Changes to a nanobody against CRADD

The target was death domain-containing protein CRADD isoform X2 from Dasyatidae, possibly a single domain of it.

Target sequence: MEPKQRRILRRLRLELADQLRVEQLVQYLYQERVVSQNFLEELEAEPVSVRRTLKLLDYLPGRGPRAFAAFIESLRDEFPWLCRRLEEEERAEDEPEPPEDGLLWLTYKTRL

Starting nanobody, numbered sequentially along the chain: EVQLVESGGGLVQAGGSLRLSCVASGIISDNSTMAWYRQPPGNERDWVATIFKSTITYADSVKGRFTVSRDNAKNTLYLQMNSLEPEDTATYYCWDNNNRIWGQGTLVTVSS

Predicted structure:
């Protein structure tokens, strides 16, 4: 998984944990070979939905270069707004951020 | 136990406006994820917009024309639809993601 995709998952962690039900996603992720059968068994042993979501979010970064895209696709049917949110965040990571350093920020603002 | 009742649908000319309401029989809050969906005649149900806390996300086809708002004191979700097009003709449904409950739907017909 790319560094920008890891940053997105960290930034949206609570938003995802508060809204997802991972049981809606895991069959697609299994079909796409992003999650293993062993991981599905570990997930089913966790009774708390928020903790199941956090387990998936911690697992995905280690699942190869396709894991982030497959995760986005797993959301499309049941959680289209989260699918969109992740797509928007990925596009935003491709754009340069303005300087946020206090001193550099002041220099930047005063020149314009 | 929780029920959702949509209202405000009807016949409107292209370019017109319409406001839909979704009244919940239970309490909704900023922690509730609520959405609008629509089903065009003979087609699948499509996601329109979602609200969670202060975050509102729109489908591309309605962005800039539709506005979602929520009144927690009235347990009501709103969809303001402006610049309506014939392609907006559908039955509109309210979705409560937390309770996984659909409303009954309200029909919107946009004539050219």
């Amino acid at each position: 998984m790319e560094p920008k995709q890891r940053r997105i998952l960290r930034r949206l962690r609570l938003e995802l944990a508060d809204q997802l039900r991972v049981e809606q996603l895991v069959q697609y992720l299994y079909q796409e070979r992003v999650v293993s059968q062993n991981f599905l068994e570990e997930l089913e042993a966790e009774p708390v939905s928020v903790r199941r979501t956090l387990k998936l979010l911690d697992y995905l970064p280690g699942r190869g270069p396709r894991a982030f895209a497959a995760f986005i696709e797993s959301l499309r049917d049941e959680f289209p707004w989260l699918c969109r949110r992740l797509e928007e965040e990925e596009r935003a990571e491709d754009e340069p951020e303005p300087p946020e350093d206090g001193l550099l920020w002041l220099t930047y603002k005063t020149r314009l | 136990e929780v029920q959702l009742v949509e209202s405000g649908g009807g016949l409107v000319q292209a370019g017109g406006s319409l406001r839909l309401s979704c009244v919940a029989s239970g309490i909704i809050s900023d922690n509730s994820t609520m959405a609008w969906y629509r089903q065009p005649p003979g087609n699948e149900r499509d996601w329109v917009a979602t609200i969670f806390k202060s975050t509102i996300t729109y489908a591309d086809s309605v962005k800039g024309r539709f506005t979602v708002s929520r009144d927690n004191a009235k347990n009501t979700l709103y969809l303001q639809m402006n610049s309506l097009e014939p392609e907006d003709t559908a039955t509109y449904y309210c979705w409560d993601n937390n309770n996984r409950i659909w409303g009954q739907g309200t029909l919107v017909t946009v004539s050219s």

Nothing here was measured experimentally; all structures and binding effects are computational predictions.

F52S, placed in CDR2 of the starting nanobody, shifted predicted binding unfavorably. Phe52 had rested against the target's Asp18 and Gln19, whereas the much smaller serine only grazed Gln19, probably leaving that helical surface uncovered. The starting design remained the current lead.

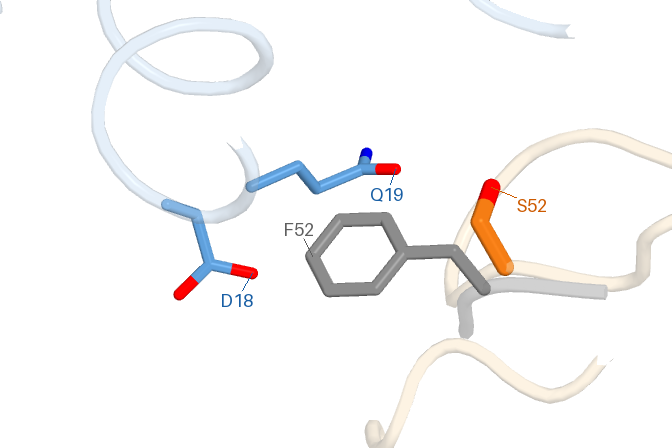
F52S beside target Asp18 and Gln19, with the old side chain in gray, the new one in orange and target residues in blue. In every panel, a dashed line is a polar contact in that particular model; the description keeps to bonds found in a majority of the models.

The mutant with F52Y was predicted to outbind the current lead. Tyrosine kept the ring against the target's Asp18 and Gln19, extended the packing to Glu15 and hydrogen-bonded to Asp18. Its hydroxyl seemed well suited to this acidic patch, and the change was carried forward.

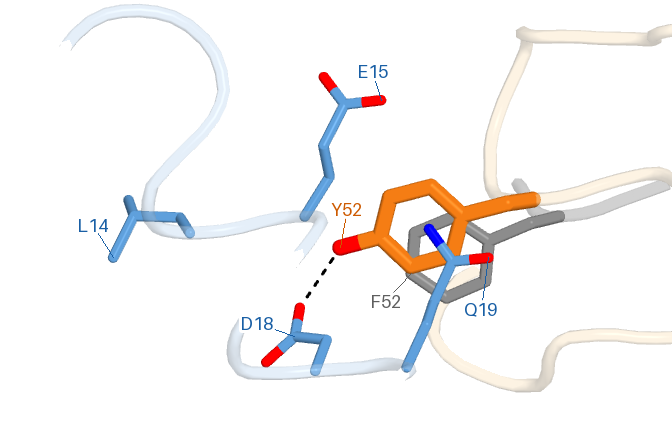
F52Y with target Leu14, Glu15, Asp18 and Gln19.

N97S, in CDR3, was flagged as probably far looser than the current lead in the predictions. Asn97 had hydrogen-bonded to the backbone of target Gln19 and packed on Trp81. The shorter serine did neither, making a backbone hydrogen bond with Arg21 instead. Elsewhere, binder Lys53 gained a salt bridge to Asp18 and binder Thr57 left Arg84. The new contacts apparently could not replace the asparagine's two, and Asn97 stayed.

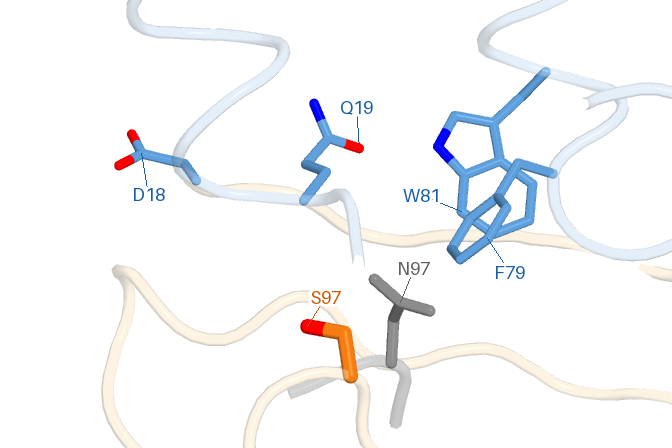
N97S with target Asp18, Gln19, Phe79 and Trp81.

With T57Y installed in CDR2, the nanobody was a superior binder by prediction. Thr57 had lain against the target's Trp81 and Arg84. Tyrosine packed on Trp81 and Arg85 and also hydrogen-bonded to Glu15 and Gln19, while binder Lys53 gained a salt bridge to Asp18. A long ring with a polar tip could link two helical stretches of the target, which likely explained the gain. This mutant became the current lead.

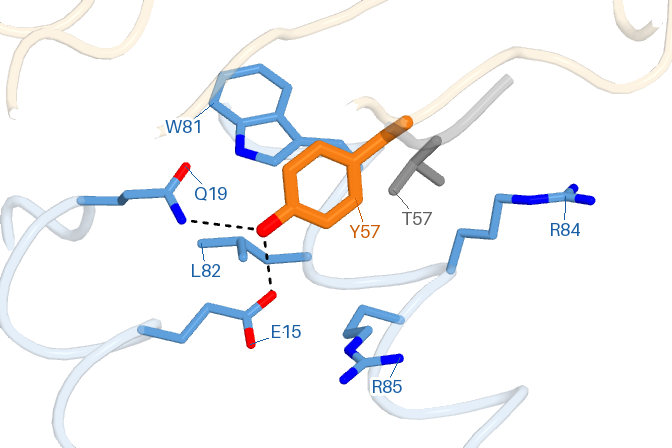
T57Y with target Glu15, Gln19, Trp81, Arg84 and Arg85.

N31S, S32N, Y52W and Y58R, placed together in the current lead, shifted modelled binding favorably. CDR1 positions 31 and 32 had no steady target contact before or after, and position 58 only brushed Arg84 either way. Trp52 gave up the hydrogen bond to target Asp18 but added Leu14 to the packing on Glu15, Asp18 and Gln19. The broader ring was a plausible contributor, though this mutant could not separate the four changes. All were carried forward.

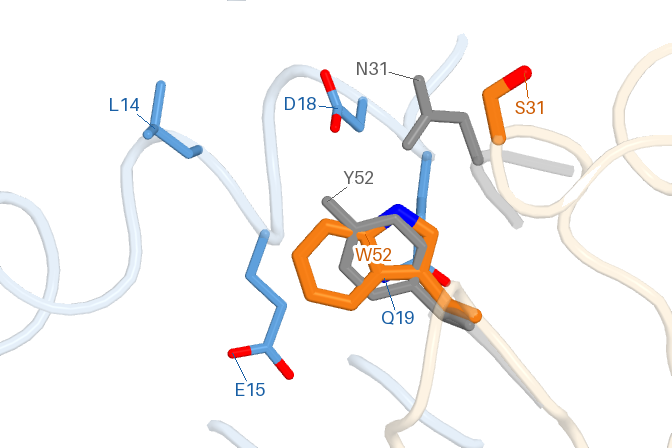
Y52W and N31S, with target Leu14, Glu15, Asp18 and Gln19.

The mutant with T50V, Y57K, R58G and N98S was predicted to underperform the current lead by a wide margin. Val50 still lay on target Trp81, and Gly58 made a backbone hydrogen bond with Arg84. Lys57, however, traded all of the tyrosine's contacts for a salt bridge to Glu88. Ser98 lost the backbone hydrogen bond with Arg21, and binder Trp52 came off Leu14. With several losses at once, no single change could be blamed, and none was kept.

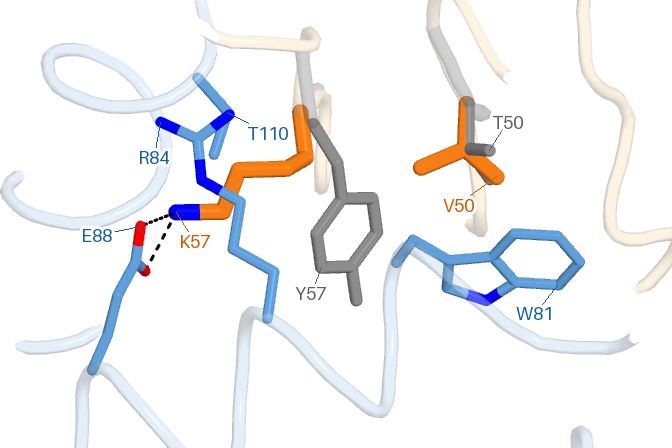
Y57K and T50V with target Trp81, Arg84 and Glu88, the old binder laid onto the new pose.

W52Q was flagged as likely to bind far more loosely than the current lead. Of the four target residues under Trp52, glutamine retained only Gln19. As with serine, a polar side chain without a ring seemed unable to cover this surface, so tryptophan stayed.

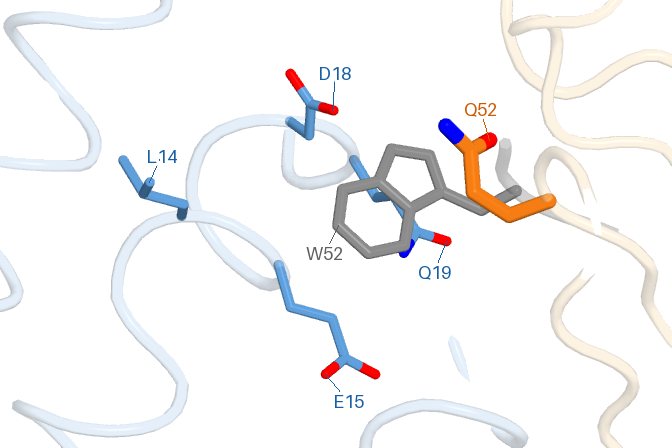
W52Q with target Leu14, Glu15, Asp18 and Gln19.

With Y57F installed, the nanobody was an inferior binder in the predictions. Phenylalanine preserved the packing on the target's Trp81 and Arg85 but lost the hydrogen bonds to Glu15 and Gln19. Since only the hydroxyl had been removed, those bonds appeared to be part of the tyrosine's value. Tyr57 was retained.

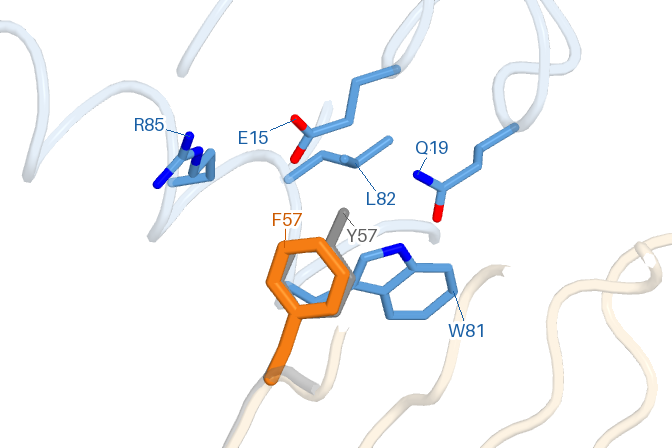
Y57F with target Glu15, Gln19, Trp81 and Arg85.

K53R, placed in CDR2 of the current lead, left predicted binding about where it was. Both side chains formed a salt bridge with target Asp18, suggesting that either positive group served equally well. Lysine was kept.

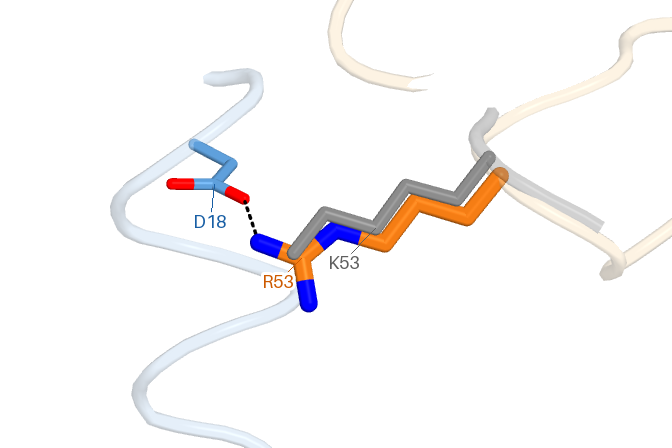
K53R with target Asp18.

The mutant with T33E, Y57R, R58K and N98T was computed to fall far short of the current lead. It could not be placed reliably on the target, so its contacts were unknown. In the current lead, Thr33 of CDR1 hydrogen-bonded to target Gln19 and packed on Gln19 and Trp81, Tyr57 engaged both of these too, and Asn98 made a backbone hydrogen bond with Arg21. Disturbing all three may have been too much, and the set was dropped.

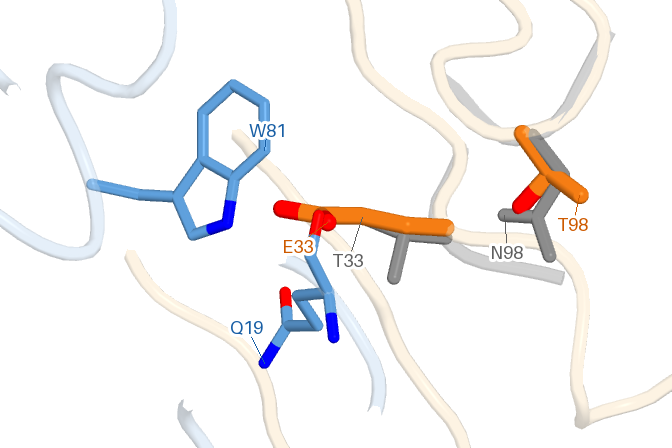
T33E and N98T with target Gln19 and Trp81, the mutant laid onto the earlier design's pose.

Y57R alone was flagged as probably much looser than the current lead, going by the model. Arginine still packed on the target's Trp81 and Arg85 and gained a salt bridge to Glu88, but it lost the hydrogen bonds to Glu15 and Gln19 and brought a positive charge close to Arg85. Binder Trp52 also left Leu14. Repulsion and lost contacts presumably outweighed the new ion pair, and the change was discarded.

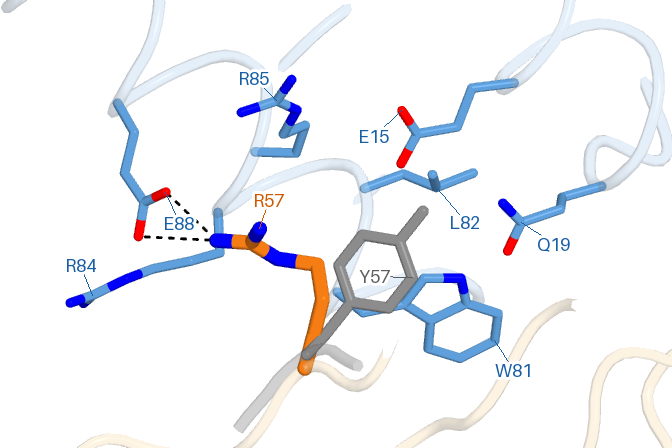
Y57R with target Glu15, Gln19, Trp81, Arg85 and Glu88.

With N32H, W52Y, Y57T and R58Y installed, the nanobody was expected to be an inferior binder. His32 made no steady contact. Tyr52 regained the hydrogen bond to target Asp18 but lost Leu14, and Tyr58 made a backbone hydrogen bond with Arg84. Thr57 packed on Trp81 and Arg84 without reaching Glu15 or Gln19. The set largely undid earlier accepted changes and was not kept.

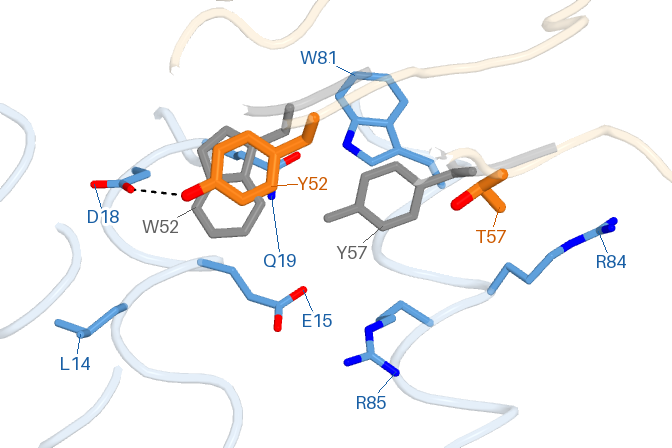
W52Y and Y57T with target Leu14, Glu15, Asp18, Gln19, Trp81 and Arg84.

Y57T, placed alone in the current lead, shifted predicted binding unfavorably. Threonine lay against the target's Trp81, Arg84 and Arg85, but its hydroxyl was apparently on too short a side chain to reach Glu15 and Gln19. The salt bridge from binder Lys53 to Asp18 also disappeared. Tyrosine stayed.

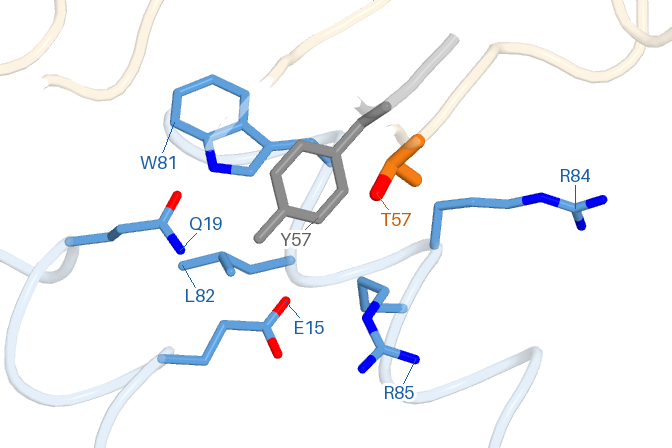
Y57T with target Glu15, Gln19, Trp81, Arg84 and Arg85.

The mutant with Y57N was predicted to underperform the current lead badly. Asparagine touched only target Trp81, and binder Lys53 again lost Asp18. Unlike phenylalanine and threonine, it gave up Arg85 as well as the hydrogen bonds, which may explain the larger drop. The current lead stood.

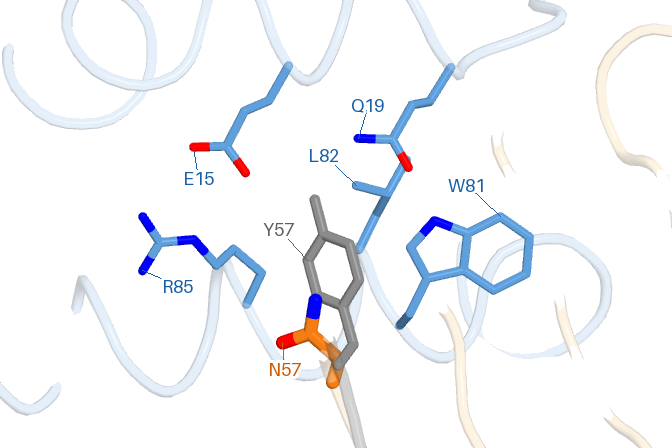
Y57N with target Glu15, Gln19, Trp81 and Arg85.

T50I, in CDR2, was flagged as a probably looser binder than the current lead in the predictions. Both residues packed on target Trp81, so the contacts did not explain the result. Thr50 was retained.

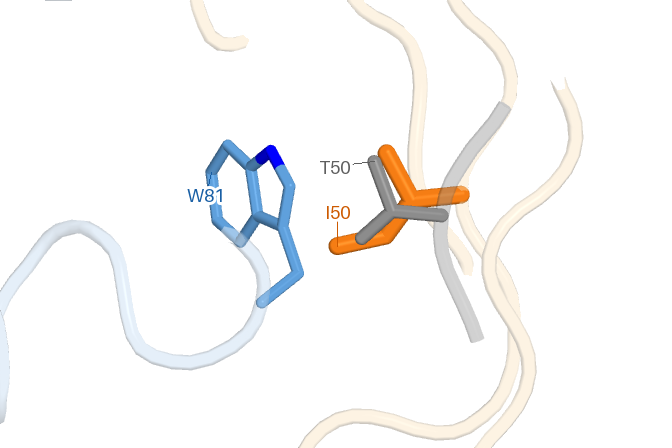
T50I with target Trp81.

With W52Y, I56L, Y57D and R58Y installed, the nanobody was modelled as an inferior binder. Tyr52 again exchanged packing on target Leu14 for a hydrogen bond to Asp18. Position 56 still had no steady contact, and position 58 still just skimmed Arg84. Asp57 packed on Trp81 and formed a salt bridge with Arg85, but lost the hydrogen bonds to Glu15 and Gln19. The complementary charge apparently did not make up for the combined losses, and the set was dropped.

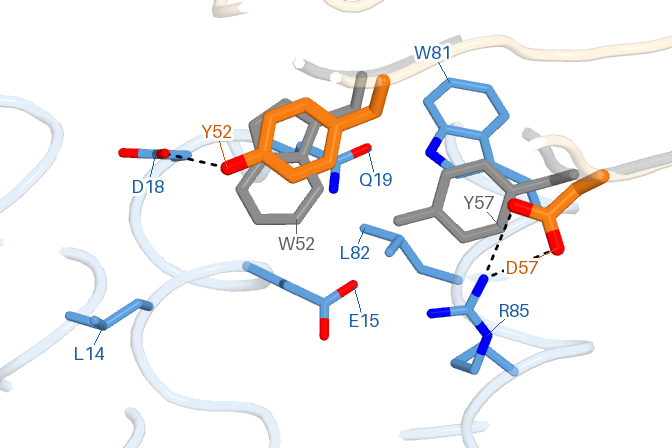
W52Y and Y57D with target Leu14, Glu15, Asp18, Gln19, Trp81 and Arg85.

The best design overall carried N31S, S32N, F52W, T57Y and Y58R. It was predicted to bind far better than the starting nanobody, with a confidently modelled interface.

Its sequence: EVQLVESGGGLVQAGGSLRLSCVASGIISDSNTMAWYRQPPGNERDWVATIWKSTIYRADSVKGRFTVSRDNAKNTLYLQMNSLEPEDTATYYCWDNNNRIWGQGTLVTVSS

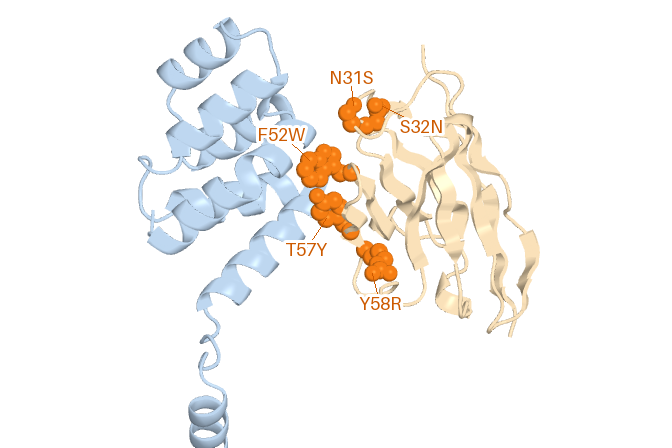
The whole final complex, with the target in pale blue, the binder in pale orange and side chains that differ from the start as orange spheres.

The predictions favored a binder that covered the target's Leu14 to Gln19 stretch and Trp81 together. Binder position 52 needed a large aromatic ring, with tryptophan covering the most. Position 57 favored tyrosine, which packed on Trp81 and Arg85 while hydrogen-bonding to Glu15 and Gln19. Position 97 favored asparagine over serine, position 50 favored threonine over isoleucine, and position 53 accepted lysine or arginine opposite Asp18.

The binder's Thr33, Trp47 and Asn98 also held contacts, as did the salt bridges from Asp60 to target Arg84 and from Arg100 to target Glu78, but none was tested alone. Nor was binder Lys63, which remained close to the like charge of Arg84. The predictions argued against small or flexible polar residues at 52, shortening Asn97, and replacing Tyr57, especially with asparagine or a positive side chain, even one that gained a salt bridge.